Client: The target is a bacterial L-ectoine synthase: MIVREVSEVEGTRSDASGDGWRSRRLLTRADGMGFTITDTTLRPGMEADLWYRNHLEACYCLEGEMQVEDLETGQVHRVGPGTLYALDRHDRHRVRVLAPTRLICVFAPALGGDETHDEHGGYPRAGP

The starting design is an antibody Fv: VH: EVQLQQSGAELVRPGALVKLSCKASGFDNNNYPLHWVKQRPEQGLELIGWIVPGFDFRIYDPKFQDKASITADTSSNTAYLQLSSLTSEDTAVYYCARLRTLSSSYWGQGTTLTVSS VL: DIKMTQSPSSMSASLGESVTITCKASRDINDSLSWYQQKPWKSPKTLIYYADKLADGVPSRFSGSGSGQDYSLTISSLESDDTATYYCLQRFRFIYTFGSGTKLELK

Predicted structure:
Amino acid sequence: MIVREVSEVEGTRSDASGDGWRSRRLLTRADGMGFTITDTTLRPGMEADLWYRNHLEACYCLEGEMQVEDLETGQVHRVGPGTLYALDRHDRHRVRVLAPTRLICVFAPALGGDETHDEHGGYPRAGP
Amino acid sequence: EVQLQQSGAELVRPGALVKLSCKASGFDNNNYPLHWVKQRPEQGLELIGWIVPGFDFRIYDPKFQDKASITADTSSNTAYLQLSSLTSEDTAVYYCARLRTLSSSYWGQGTTLTVSS
Amino acid sequence: DIKMTQSPSSMSASLGESVTITCKASRDINDSLSWYQQKPWKSPKTLIYYADKLADGVPSRFSGSGSGQDYSLTISSLESDDTATYYCLQRFRFIYTFGSGTKLELK
Repeated sequence: MIVREVSEVEGTRSDASGDGWRSRRLLTRADGMGFTITDTTLRPGMEADLWYRNHLEACYCLEGEMQVEDLETGQVHRVGPGTLYALDRHDRHRVRVLAPTRLICVFAPALGGDETHDEHGGYPRAGP
Repeated sequence: EVQLQQSGAELVRPGALVKLSCKASGFDNNNYPLHWVKQRPEQGLELIGWIVPGFDFRIYDPKFQDKASITADTSSNTAYLQLSSLTSEDTAVYYCARLRTLSSSYWGQGTTLTVSS
Repeated sequence: DIKMTQSPSSMSASLGESVTITCKASRDINDSLSWYQQKPWKSPKTLIYYADKLADGVPSRFSGSGSGQDYSLTISSLESDDTATYYCLQRFRFIYTFGSGTKLELK
């Protein structure tokens, strides 16, 4: 049984940040669950093109407001509290953050914990 | 298939106001960005701005922020471009389009606006 | 604001030749670039999207290339129907800008 508070992750390698985003990785590959759960915060005005080629991702919005544009179809989805979106086909997408936003994100397979986005807006393949 | 059908040509006087329309068919317009593009001879193509009708979300190029007003009627799948305080510089063909990154874009047929005394 | 520098502004070429049109972005646009063909009195038509992907129904003699800031459209085996103006468009994030256009005429 694993019990972990977010304060245990803060300031560690599992507390990663980029321009307009912070991801606190609450479960990582070392935990052996097969997936990662993050507590992710996004700042208003953040916009990014993302493509998770090496992972499936699902995100559940706890607070805030953002838009997710499917770059293949051009469809735009409004994401607010109680909304989940899942990139079940490794969908290329664009996010626009309109208010301070907090997400719980799930990645499968799991992350190592310290990843930042690569040049394509995704995370690297997990190493051996 | 997605089609963007624009309103007919307009001949208007300087200082007037005009409202151009773009009706989408084939797909629901409300969840997709719709772009307005101006084309004058020798000036090429210029983005005016775009709207996501279902969210009432709009962005304008700063050059057009005091000239253009983009709106939509979600029940009729129709977007509008309103141009105010018309001058000869507004004489152009105006396109509605869905500009897309990973696939072909869709374009309306264009509306010719002539501003003449 | 991302500036697109398209060159040349115009060109003439003979049937059967190959020509290349270039667009340079003022910053890396991550392949978010499309090429359009516009014939007189017609709306633009997509030729290439995402730098090098051929749009449906477009002949394979059109090809796109490039990455980062530097992109090209090549038209091989020119036909008289290729007389048109060609535009690039960057759609990187919120900022969308067209190139100034290249007018192609066949001799």

Where do they meet?

Consultant: Mostly on the target's strands and adjoining loops. VH covers the stretch from Leu71 to Arg78, while VL faces a charged patch including Glu47, Arg94 and Arg96. Numbering is sequential along each chain, and residues without a VH or VL label belong to the target. Every structure and change in binding here is computed, not measured.

Client: Round one is VH P33G + VL F92Y + VL Y96R. What happens?

Consultant: VH Pro33 rests on Val76, while VL Phe92 and VL Tyr96 graze Arg94 and Arg96, respectively. The combination is predicted to be damaging, with no reliable placement. Another arginine near that basic pair may be unwelcome, but no mutation is isolated.

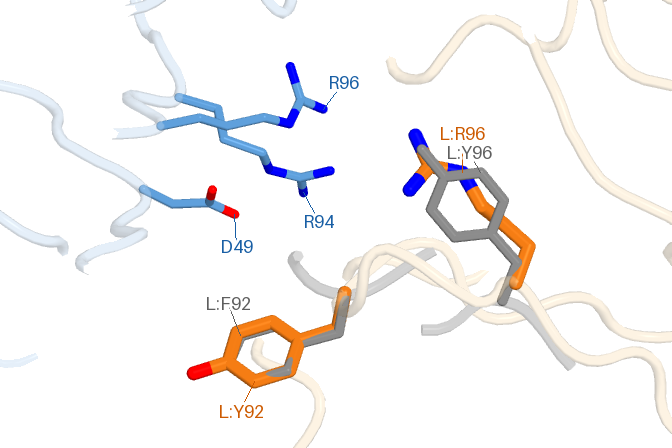
VL Y96R and VL F92Y overlaid on the earlier pose near Asp49, Arg94 and Arg96, with old side chains gray, new ones orange and target residues blue. Only one of the repeated predictions is pictured each time, with dashes for its possible hydrogen bonds; the text goes by what most predictions agree on, which may be fewer bonds.

Client: And VH F55K?

Consultant: VH Phe55 lies across Val76, His77 and Arg78, with a backbone hydrogen bond to Arg78. The modelled interface deteriorates, leaving the pose uncertain. Lysine probably sacrifices broad ring contact while bringing positive charge toward Arg78.

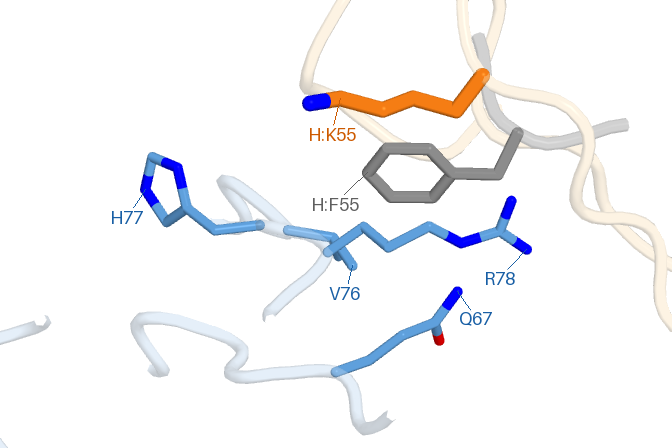
VH F55K beside Gln67, Val76, His77 and Arg78.

Client: What about VL Y50F + R93A + F94D?

Consultant: VL Tyr50 leans on Arg92. VL Arg93 and VL Phe94 both touch Glu47 and make backbone hydrogen bonds, to Arg94 and Glu47 respectively; the phenylalanine also meets Arg96. This variant is inferior by the score and has no dependable pose, so the mutations cannot be judged separately.

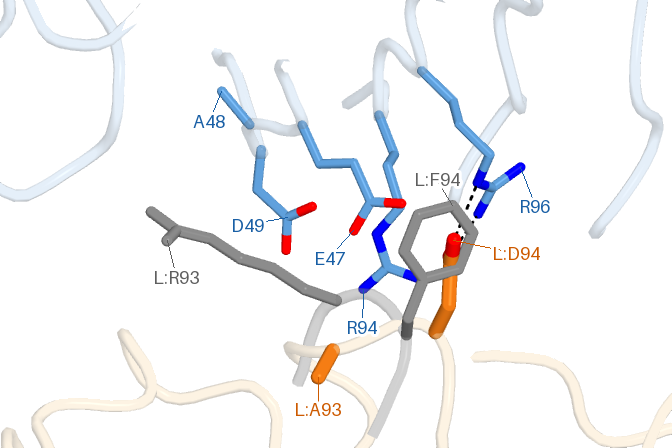
VL F94D and VL R93A near Glu47, Asp49, Arg94 and Arg96.

Client: How does VH F55D + VH L102Y + VL F94R fare?

Consultant: It replaces both phenylalanines just discussed, plus VH Leu102, which nestles against Leu71, Glu72 and Arg92. The prediction is for damage, without a settled pose. Disturbing three hydrophobic contacts together may be too much.

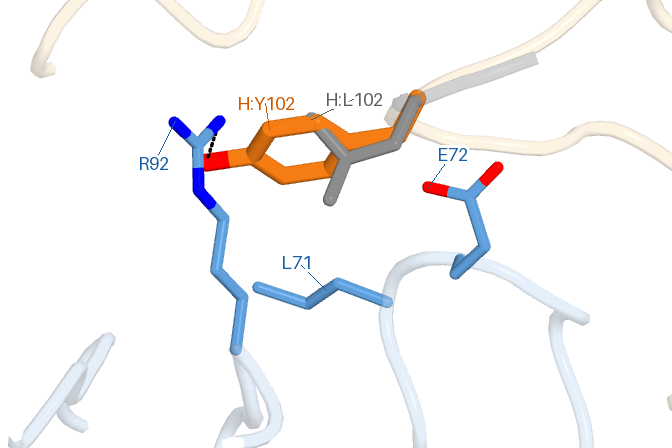
VH L102Y beside Leu71, Glu72 and Arg92.

Client: Next is VH L102V + VL N30K + VL S32N.

Consultant: Besides that same leucine, it changes VL Asn30 and VL Ser32, which only brush Glu119 and Asp49, respectively. The modelled interface deteriorates and the placement is doubtful. Valine's shorter reach could matter, though no contacts confirm it.

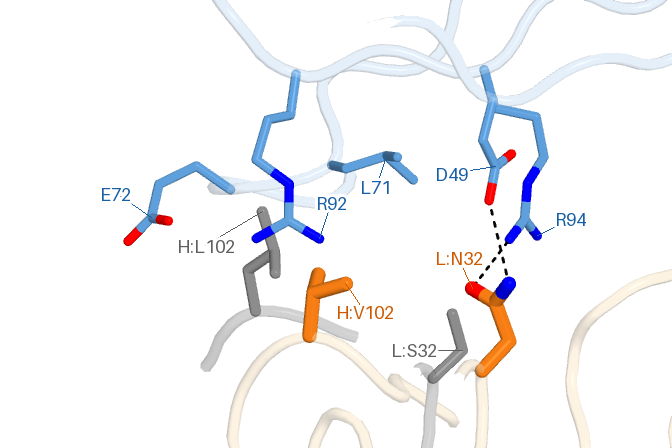
VH L102V and VL S32N near Asp49, Leu71, Glu72, Arg92 and Arg94.

Client: And VH N31L + VH L102W + VL F94Q?

Consultant: VH Asn31 pairs backbone to backbone with Val76; the other two hold the contacts already described. The set is predicted to be damaging. With no trustworthy pose, crowding by tryptophan is only a guess.

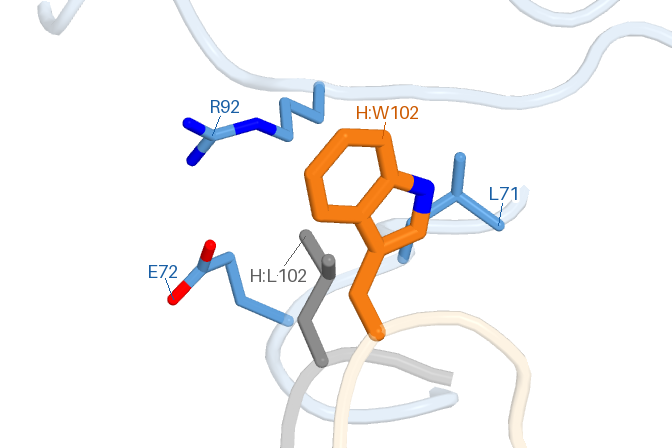
VH L102W beside Leu71, Glu72 and Arg92.

Client: What does VL R93Y do alone?

Consultant: The arginine lies against Glu47 and forms a backbone hydrogen bond with Arg94. Tyrosine is inferior by the score, and its placement is unclear. Positive charge likely suits this spot near the acidic Glu47 and Asp49.

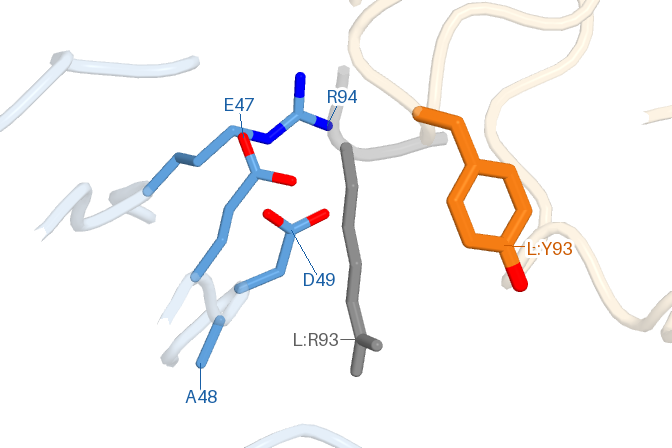
VL R93Y overlaid on the earlier pose near Glu47, Ala48, Asp49 and Arg94.

Client: And VL R91L?

Consultant: VL Arg91 forms a salt bridge with Glu69 and a backbone hydrogen bond to Arg94, but sits near the like charges of Arg94 and Arg96. The mutation is predicted to be advantageous, giving a new working design. Leucine keeps the backbone bond, and relief from repulsion apparently outweighs the lost bridge. Elsewhere VH Arg100 gains contact with Gly74, while VH Phe55 loses its hydrogen bond and VL Arg93 its packing against Glu47.

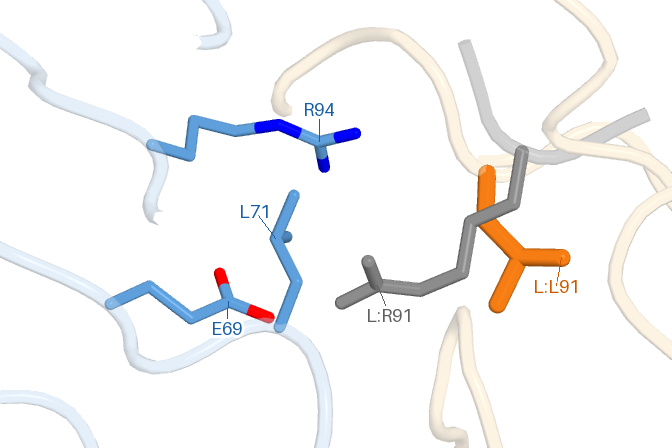
VL R91L beside Glu69, Leu71 and Arg94.

Client: What comes of VH Y32F + R100I + T101V?

Consultant: VH Tyr32 now touches Thr73 and Gln75, VH Arg100 meets Gly74, and VH Thr101 meets Leu71. The modelled interface improves, and all three enter the working design. The phenylalanine spans Thr73, Gly74 and Gln75, the isoleucine covers Thr73 and Gly74, and the valine stays on Leu71. VH Ser103 loses its hydrogen bond to the Glu72 backbone. Nonpolar side chains are probably easier to bury against this loop, though the credit is shared.

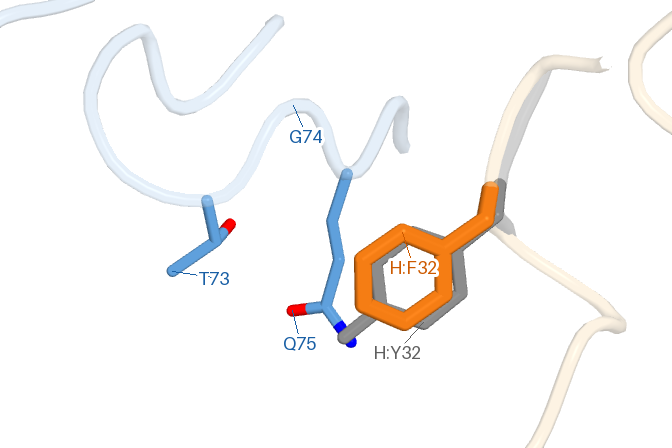
VH Y32F beside Thr73, Gly74 and Gln75.

Client: What about VL F94D by itself?

Consultant: The ring currently rests against Glu47 and Arg96. Aspartate is superior by the score and joins the working design. It makes no steady target contact, but VL Arg93 gains a salt bridge with Asp49 and a hydrogen bond to the Glu47 backbone, and VH Phe57 reaches Arg96. The benefit seems indirect, perhaps from neighbors resettling. In round three this mutation had a different background, and VL Arg93 was removed with it.

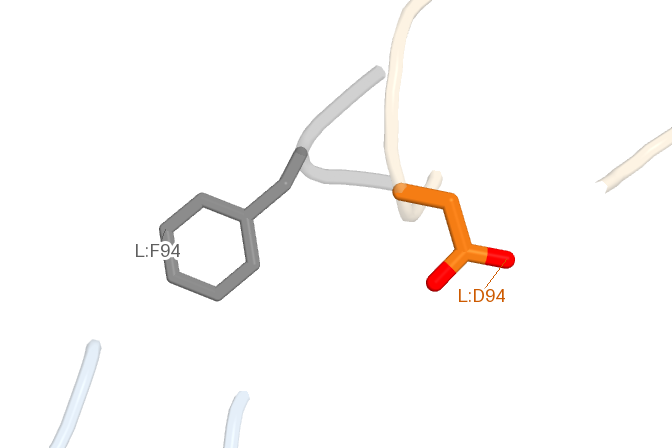
VL F94D with the two designs superimposed and no target residue near enough to draw.

Client: And VH P33S + L102Y + S103R?

Consultant: VH Pro33 sits on Val76, and VH Ser103 skims Glu72. VH Leu102 retains its three neighbors and now pairs with the Leu71 backbone. Together the mutations are predicted to be damaging. The serine trades Val76 for a backbone bond with Gly74, the tyrosine preserves leucine's contacts, and the arginine bridges to Glu72 but approaches Arg92. VL Tyr50 loses Arg92 and VL Arg93 loses its salt bridge, which may outweigh the gains.

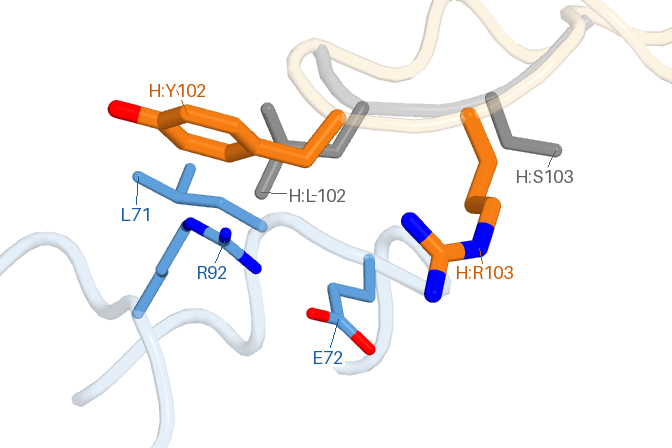
VH L102Y and VH S103R beside Leu71, Glu72 and Arg92.

Client: How about VH F32V + F55E + I100L?

Consultant: VH Phe32 covers Thr73 through Gln75, VH Phe55 covers Val76 through Arg78, and VH Ile100 touches Thr73. The modelled interface deteriorates sharply. The valine misses Thr73, the leucine only grazes the loop, and the glutamate exchanges broad packing for a salt bridge with Arg78. VL Arg93 also loses its bridge to Asp49. One new charge pair seems poor compensation for so much lost contact.

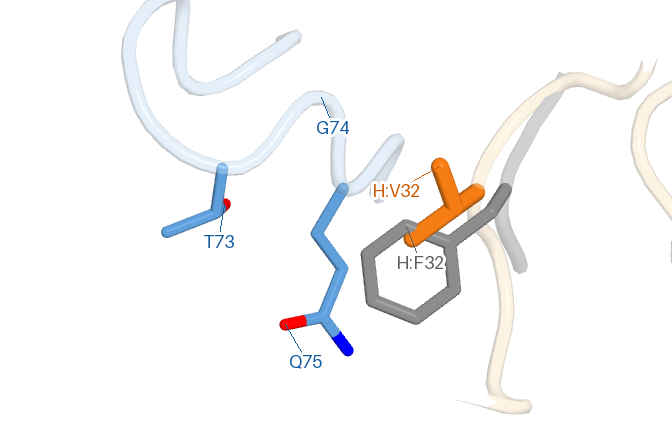
VH F32V beside Thr73, Gly74 and Gln75.

Client: And VH F32V + V101S + L102V?

Consultant: The same ring goes, with the valine and leucine that flank Leu71. The result is far inferior by the score. VH Val32 again misses Thr73 and VH Ser101 scarcely reaches Leu71, although VH Val102 keeps leucine's partners. VH Phe55 loses His77, and VL Tyr50 its hydrogen bond to Arg92. Thinner hydrophobic cover is the likely cost.

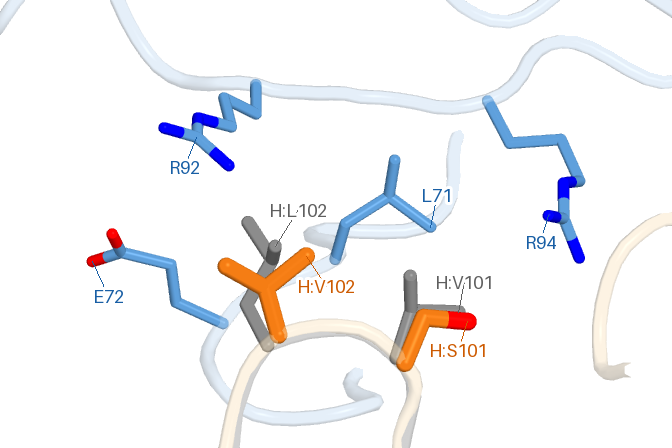
VH L102V and VH V101S near Leu71, Glu72, Arg92 and Arg94.

Client: What of VH F57K + VH I59S + VL R93I?

Consultant: VH Phe57 lies on Gln67, Arg96 and Leu98, VH Ile59 brushes Arg96, and VL Arg93 engages Glu47 and Asp49. These mutations are predicted to be severely damaging, and no credible pose emerges. Plausibly two anchors disappear together, while lysine faces repulsion from Arg96.

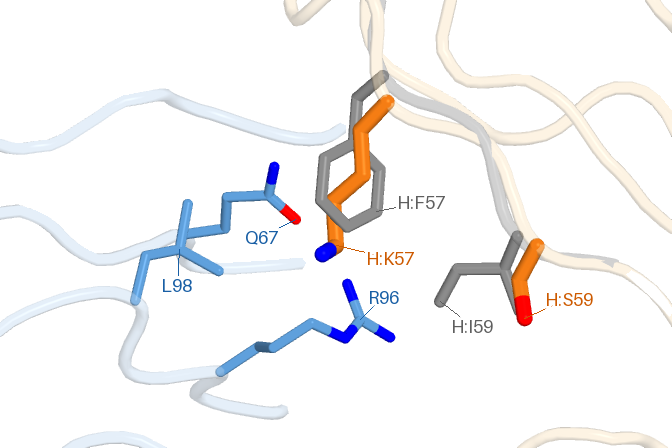
VH F57K and VH I59S overlaid on the earlier pose near Gln67, Arg96 and Leu98.

Client: And VL F92Y alone?

Consultant: VL Phe92 now makes a backbone hydrogen bond to Arg94. Tyrosine is predicted to be tolerated, scoring about the same, so the working design stays. The bond persists, and the added hydroxyl appears to contribute little.

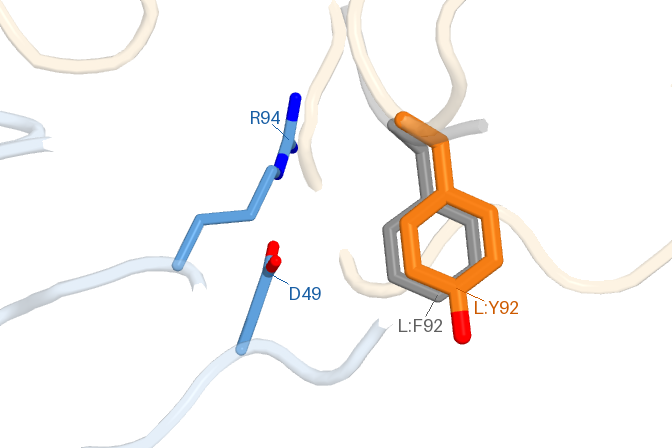
VL F92Y beside Asp49 and Arg94.

Client: What about VH F32L + I59E + L102S?

Consultant: These replace the ring over Thr73 through Gln75, the isoleucine skimming Arg96, and the leucine against Leu71, Glu72 and Arg92. The modelled interface deteriorates. The glutamate bridges to Arg96, but VH Trp50 and VH Phe57 lose contact with that residue. VH Leu32 misses Thr73, and VH Ser102 keeps only Leu71. Again, lost packing seems to outweigh a salt bridge.

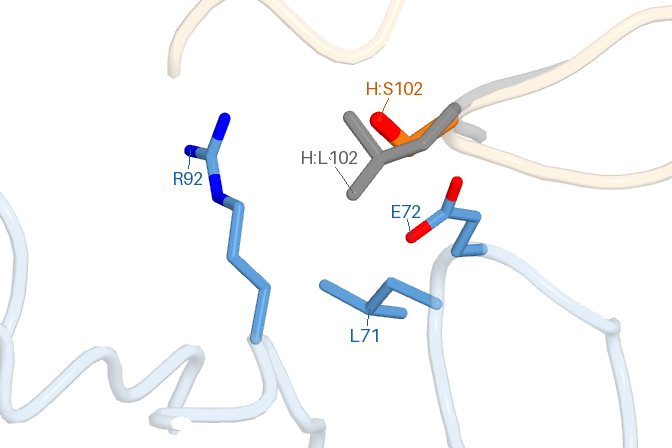
VH L102S beside Leu71, Glu72 and Arg92.

Client: Which design is best overall?

Consultant: The one carrying VH Y32F + R100I + T101V and VL R91L + F94D. It is far superior to the start by the score, with a confidently predicted interface: VH: EVQLQQSGAELVRPGALVKLSCKASGFDNNNFPLHWVKQRPEQGLELIGWIVPGFDFRIYDPKFQDKASITADTSSNTAYLQLSSLTSEDTAVYYCARLIVLSSSYWGQGTTLTVSS VL: DIKMTQSPSSMSASLGESVTITCKASRDINDSLSWYQQKPWKSPKTLIYYADKLADGVPSRFSGSGSGQDYSLTISSLESDDTATYYCLQLFRDIYTFGSGTKLELK

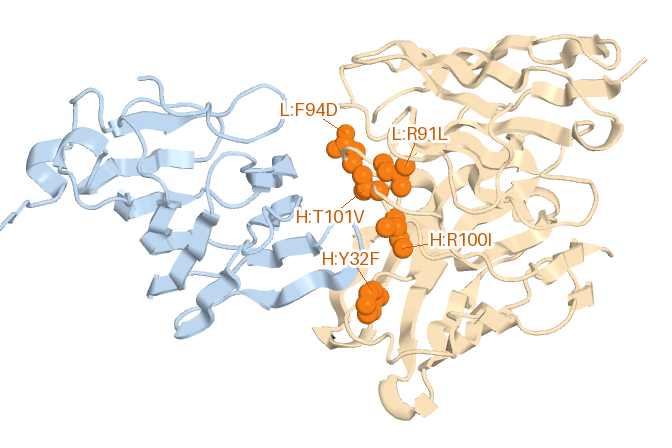
The whole final complex, with the target pale blue, the binder pale orange and side chains differing from the start as orange spheres.

Client: So what does this target want?

Consultant: The predictions favor hydrophobic cover from Leu71 to Arg78: aromatic rings at VH 32 and 55, and aliphatic side chains at VH 100 to 102. VH Trp50 and VH Phe57 cover Arg96, while VL Tyr50 holds Arg92. Most of these preferences rest on contacts and combined mutations.

Single mutations speak more clearly for VL: leucine over arginine at 91, either phenylalanine or tyrosine at 92, arginine at 93 facing Glu47 and Asp49, and aspartate over phenylalanine at 94. The predictions discourage crowding the target's arginines with positive charge, shrinking the VH hydrophobic side chains, or giving up broad packing for a lone salt bridge.